Target, a DUF1579 domain-containing protein from Rhodobacterales: MHRPLLTLLACLATGAALAQTPERPLPRDIFAHLAANTWAFPDVTGMHCDENPHSITFDTARKTSWFDWRGPMTNYLGEIDQQGVYDVLESDDGSITMFLHGEQRTTDAGEPVVWILRLIDGGEAYCWDRTDWSPPRCTHLHIRCHGPAPMS

Starting nanobody (VHH): QVQLVESGGGSVQAGGSLRLSCAASGYTYSIWLVAWFRQAPGKGDERVAVIDIPFEKTNYADSVKGRFTISQDNAKNTVYLQMNSLKPEDTALYYCASLSVEAYKKNKLNWGQGTQVTVSS

A model of the two together, with the target as the first chain:
């Protein structure tokens, strides 16, 4: 009796864990959360937080954002990451809609692309979506970096 | 789950061409980066080509630059590696890998079993 129930519970728990993996609560203030942390692409052989983390900052009015990398490092495309400057167009608790200064990419309709930064996993990561994508997408995943322990 | 299946490997004489395919299935909406790797006998893995799918940008290892081309077919969820002017040194197991939201949670790439390419003199 217990063996069949344990097997069923294990199968249900496996399925239930996948189906019931709880969404972590979003941070109360997405701007403060982004600015309080550094971020990096995940390296599938390790974390890139030690190599090319970036900081995200905003002006006081939260109308402009800056994405700043630690230094000139070659990325996975063989390019040197450069500061990104965006106009902040709108936001909610989990996303910020932003327009990149100098954006040259266009939608299929010929309009300049407008990006959406989305927090995922309760703010442990963010990804990019676009206002013209249907269904929504989550691309260019970045993870929250954890700094070294403070020196005492 | 994202699954990747490679195909198109085989044997070819030096100077010949092959086209490898990397077909993705499952939750493909979150795939944004696909790379081709190869592993030659007695050597570590080499990333030979990468494509950033939303930006349609590519990068190549110096060893294959000018000979290999990575591309995608948006409608088929498939990334290709066109290999021209093949050399015996290109003999390896070729496999593709992708980065997705699901892969980040496991701290692992999604990758397939690979397809063998053998280039004879």

The site is mostly loops, including target residues 76–79 and 135–141, with Phe41 and the helical Val44 alongside. It mixes aromatic and aliphatic side chains with charged ones such as Glu79 and Asp121. Numbering is sequential along each chain and follows no antibody scheme.

All structures and outcomes here are computed, with nothing measured in the lab. Each mutant is made from and compared with the template, the best design so far.

Val101Tyr enlarges a CDR3 residue that rests against target Cys138. The mutant is predicted to bind more loosely than the template. Its pose is too uncertain to assign contacts, though the ring may be too bulky here.

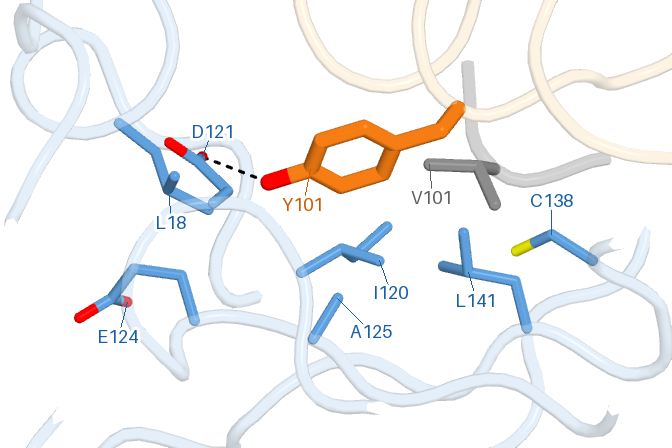
Val101Tyr (old side chain gray, new orange) with target residues in blue, including Ile120, Asp121 and Cys138. Only one of the repeated predictions is pictured each time, with dashes for its possible hydrogen bonds; the discussion ignores those that don't recur across predictions.

Trp32Leu replaces a CDR1 ring lying against target Phe41, Thr139 and His140. In the prediction, this mutant performs far worse than the template. No reliable pose emerges. Leucine probably cannot cover the surface that the broad indole spans.

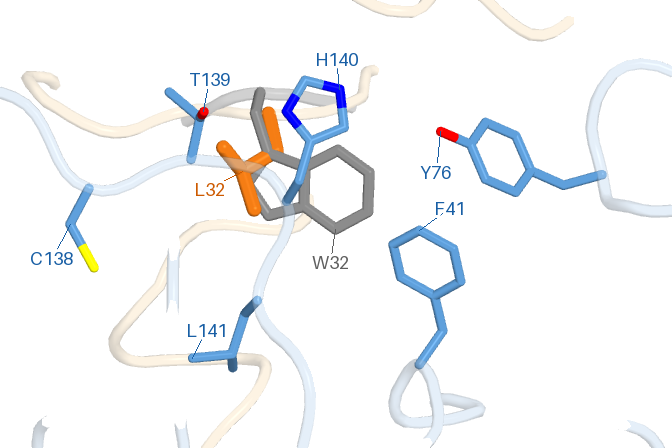
Trp32Leu laid onto the template's pose, with target Phe41, Thr139 and His140.

Ser30Phe puts a ring on a CDR1 residue that only grazes target Cys138. Predicted binding comes out about equal to the template's, so serine stays. The pose shifts, but the ring merely brushes target Pro136 and Cys138, apparently burying too little to help.

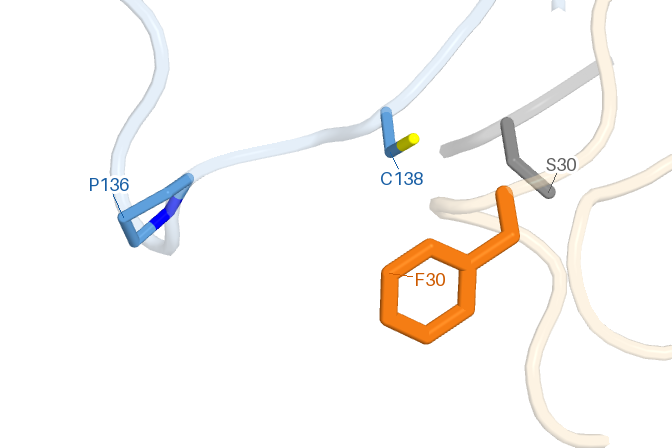
Ser30Phe with target Pro136 and Cys138.

Ile31Gly removes a CDR1 side chain in marginal contact with target Arg137. The mutant loses predicted affinity, and its placement is uncertain. So faint a contact hardly explains the loss, but glycine may make the loop too flexible.

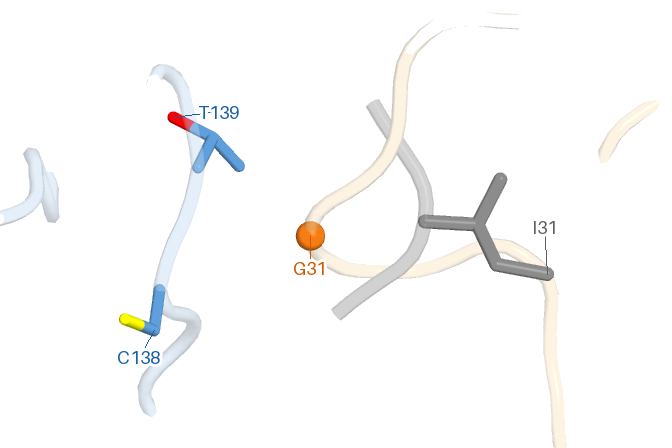
Ile31Gly laid onto the template's pose, with target Cys138 and Thr139.

Asp52Gln alters a CDR2 residue that hydrogen-bonds to target Tyr76 and His140 and sits against both and Leu77. The mutant is expected to bind far more loosely, and it has no dependable pose. The longer, neutral glutamine probably cannot reproduce the short carboxylate's two bonds.

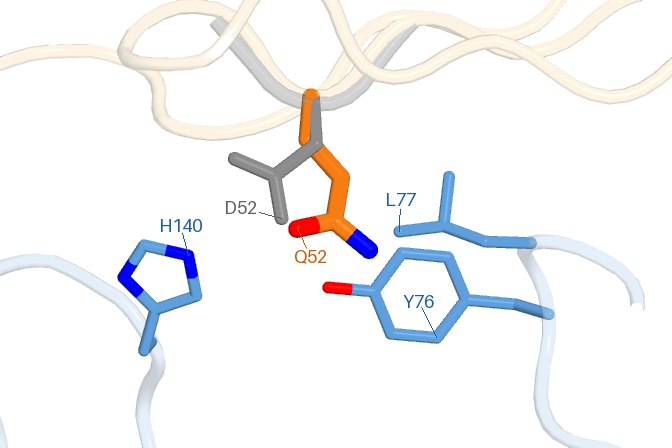
Asp52Gln laid onto the template's pose, with target Tyr76, Leu77 and His140.

Leu33Tyr swaps a CDR1 leucine that leans on target Tyr76 for a phenol ring. As modelled, it fares far worse than the template. Its contacts cannot be trusted, but the space beside Tyr76 may be too tight for a rigid ring.

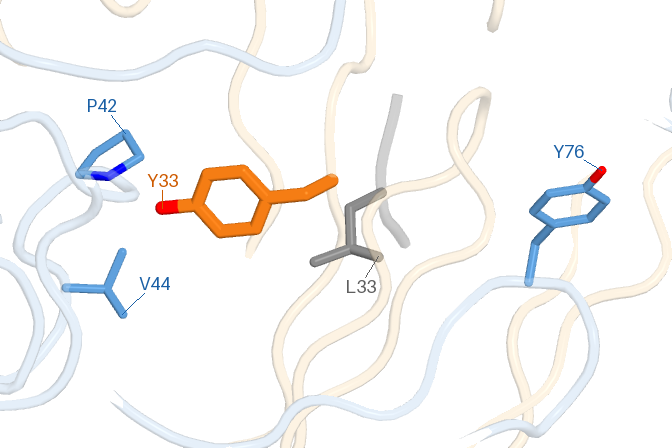
Leu33Tyr with target Pro42, Val44 and Tyr76.

Asn59Ser shortens a CDR2 residue that touches target Leu77. Computed binding comes out weaker than the template's, without a well-defined pose. Serine may fall short of the leucine.

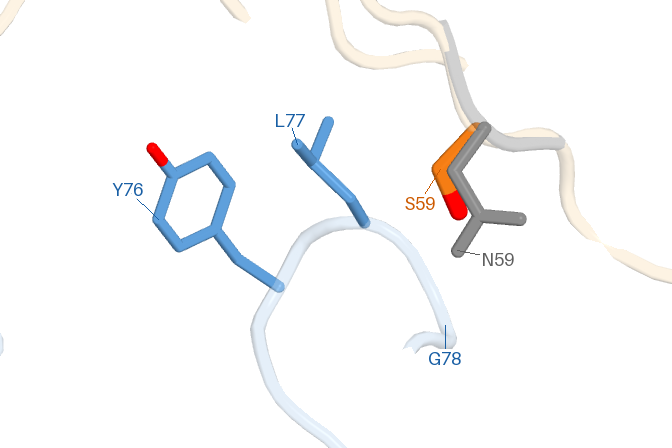
Asn59Ser laid onto the template's pose, with target Tyr76, Leu77 and Gly78.

Ser100Asp adds a negative charge at a CDR3 position with no consistent target contact. Predicted affinity drops, and the pose is unresolved. Contacts do not explain this, although an effect on the loop's shape is possible.

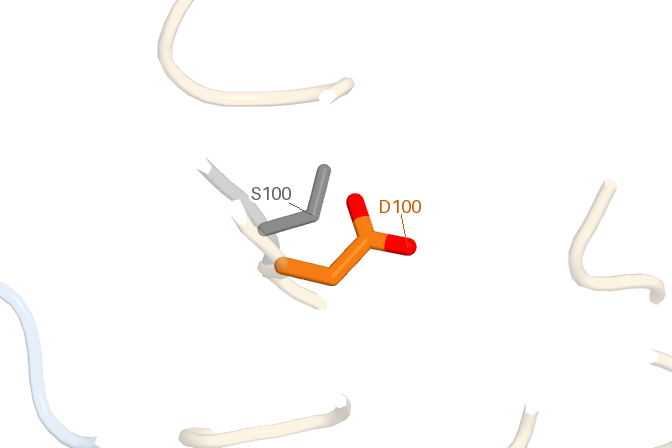
Ser100Asp, with no target residue near enough to draw.

Ser30Lys places a long, positive side chain where serine skims target Cys138. The mutant is predicted to bind far more loosely and cannot be placed reliably. Since phenylalanine is tolerated, charge is a likelier cause than size, perhaps through repulsion from target Arg137.

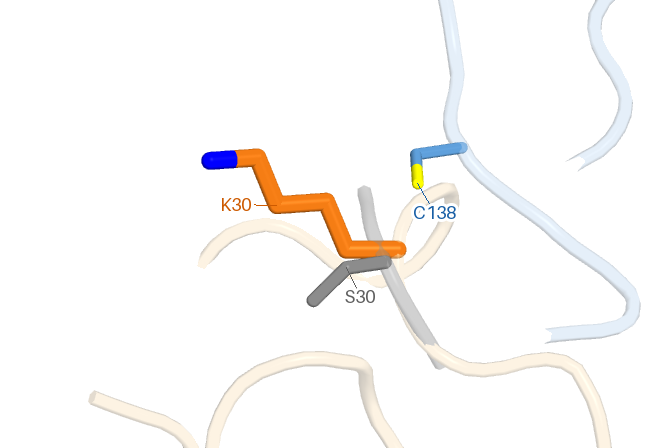
Ser30Lys laid onto the template's pose, with target Cys138.

Leu33His puts a polar ring in place of the leucine against target Tyr76. Its modelled performance is far worse than the template's, with no clear pose. Together with the tyrosine result, this suggests that the position prefers a nonpolar, aliphatic side chain.

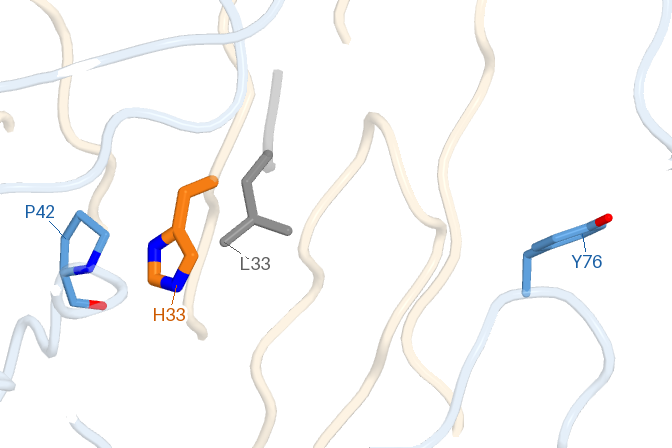
Leu33His with target Pro42 and Tyr76.

Trp32Ile substitutes a branched aliphatic group for the indole on target Phe41, Thr139 and His140. Predicted binding comes out far weaker, and the new contacts are uncertain. As with leucine, hydrophobicity alone seems unable to replace a large, flat ring.

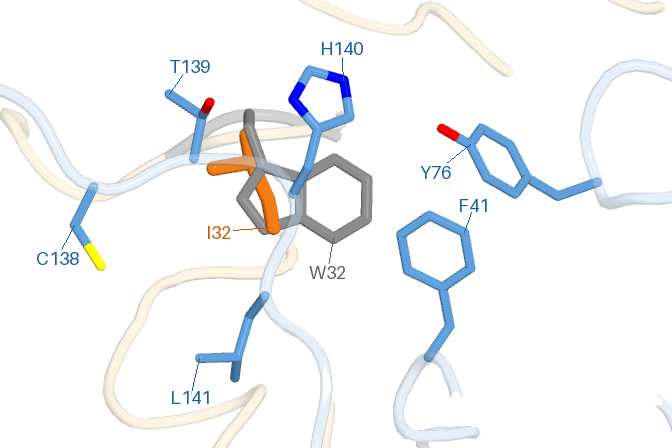
Trp32Ile laid onto the template's pose, with target Phe41, Thr139 and His140.

Leu99Glu introduces an acid at a CDR3 position that lightly touches target Pro42 and Val44. The mutant gains predicted affinity and becomes the template. The pose shifts, and Glu99 settles against Val44. No salt bridge to the target appears, so the benefit may come from better seating or from replacing a poorly buried leucine with a polar group.

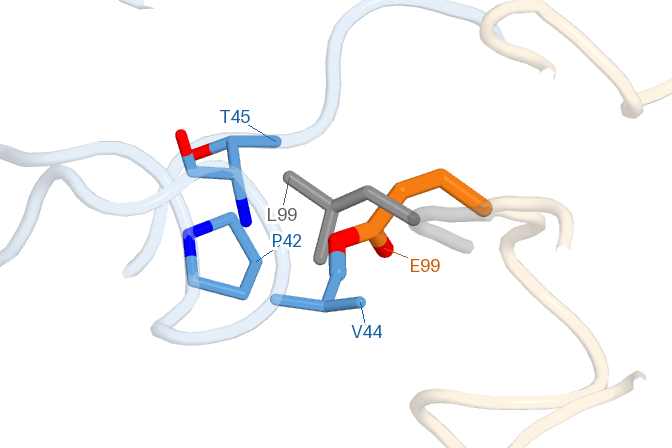
Leu99Glu with target Pro42, Val44 and Thr45.

Pro54Val changes a CDR2 residue nestled against target Trp133, Thr139 and His140. The mutant is predicted to bind more tightly, and Val54 is carried forward with Glu99. Valine keeps the same three partners, while the binder's framework Arg47 gains contact with target Thr45. Valine may fill the patch better, or removing proline may let the backbone relax.

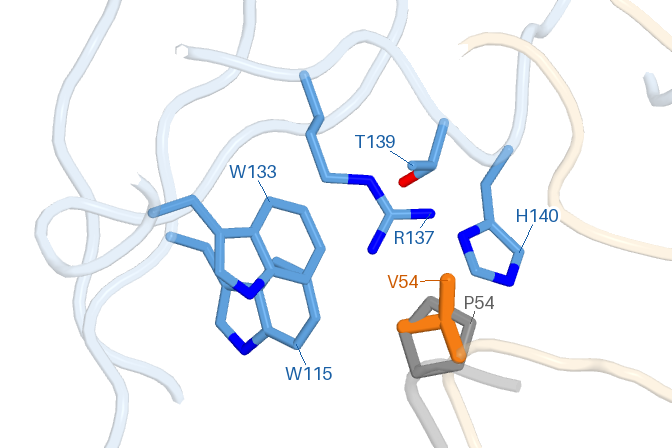
Pro54Val with target Trp133, Thr139 and His140.

Val101Tyr, now on the template with Glu99 and Val54, again replaces the valine against target Cys138. In the prediction it performs far worse, so valine stays. Tyr101 hydrogen-bonds to target Asp121 and lies against it, Ala125 and Leu141. However, the pose shifts: binder Leu33 and Phe37 lose target Val44, and binder Arg47 loses target Thr45. Accommodating the ring seems to cost more elsewhere than it gains locally.

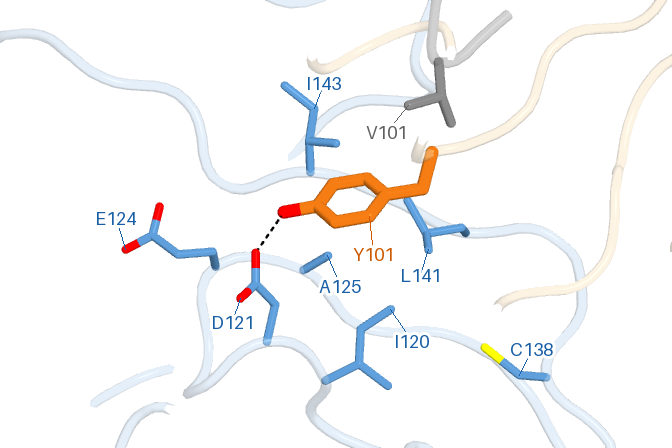
Val101Tyr with target Asp121, Ala125, Cys138 and Leu141.

Ile31Trp enlarges the CDR1 residue that just reaches target Arg137. Computed binding comes out stronger, and Trp31 joins the template. The pose shifts, and residue 31 makes a backbone hydrogen bond with Arg137. Binder Tyr27 now touches target Pro135 and hydrogen-bonds to the Pro136 backbone, while binder Tyr29 forms a main-chain hydrogen bond with target Cys138. In exchange, binder Trp32 loses target Leu141, and binder Arg47 loses its packing and hydrogen bond with target Thr45. The bulky residue probably helps set CDR1 along the target loop, which would also fit the loss with glycine.

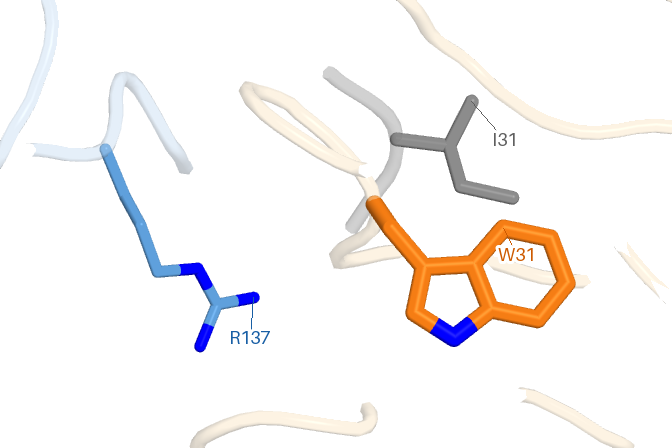
Ile31Trp with target Arg137.

Phe55Tyr adds a hydroxyl to the CDR2 ring against target Arg105, Trp115 and His140. The mutant loses predicted affinity, so phenylalanine stays. The ring keeps all three partners, but the contacts just gained by binder Tyr27 and Tyr29 disappear. The hydroxyl may nudge the binder enough to disturb CDR1, though the local contacts do not show how.

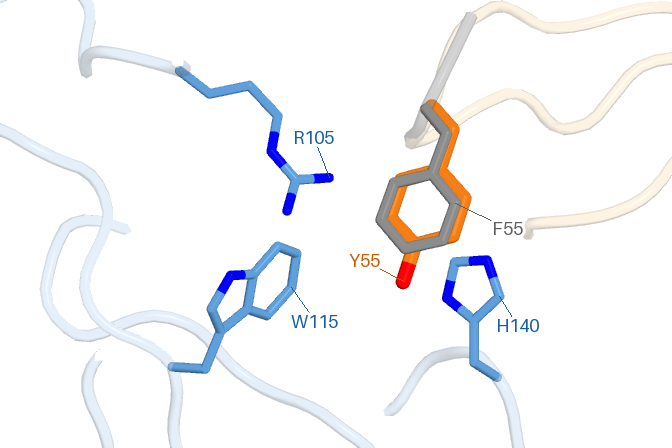
Phe55Tyr with target Arg105, Trp115 and His140.

The best design overall carries Ile31Trp, Pro54Val and Leu99Glu. It is predicted to bind far better than the starting nanobody, with moderate confidence in the modelled interface.

Final sequence: QVQLVESGGGSVQAGGSLRLSCAASGYTYSWWLVAWFRQAPGKGDERVAVIDIVFEKTNYADSVKGRFTISQDNAKNTVYLQMNSLKPEDTALYYCASESVEAYKKNKLNWGQGTQVTVSS

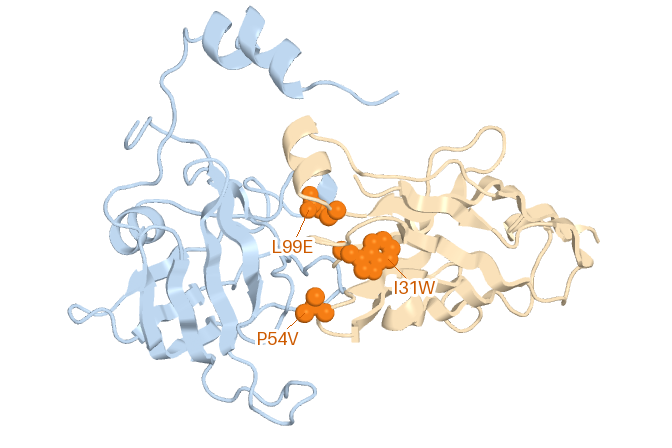
The final complex, target pale blue and binder pale orange, with the side chains changed by Ile31Trp, Pro54Val and Leu99Glu as orange spheres.

The predictions favor a binder anchored around target Tyr76, Thr139 and His140. On the binder, that means a large aromatic at 32, leucine at 33, a short hydrogen-bonding aspartate at 52, valine over proline at 54 and phenylalanine over tyrosine at 55. Further out, they favor Asn59 against target Leu77, Glu99 near target Pro42 and Val44, and a compact Val101 by target Cys138. Tryptophan is preferred at 31, where it comes with hydrogen bonds from CDR1 to target residues 136–138.

The same predictions argue against aliphatic replacements at binder position 32, polar rings at 33, glutamine at 52, lysine at 30, glycine at 31, serine at 59 and aspartate at 100. Tyrosine at 101 is also disfavored, even when it makes new contacts of its own.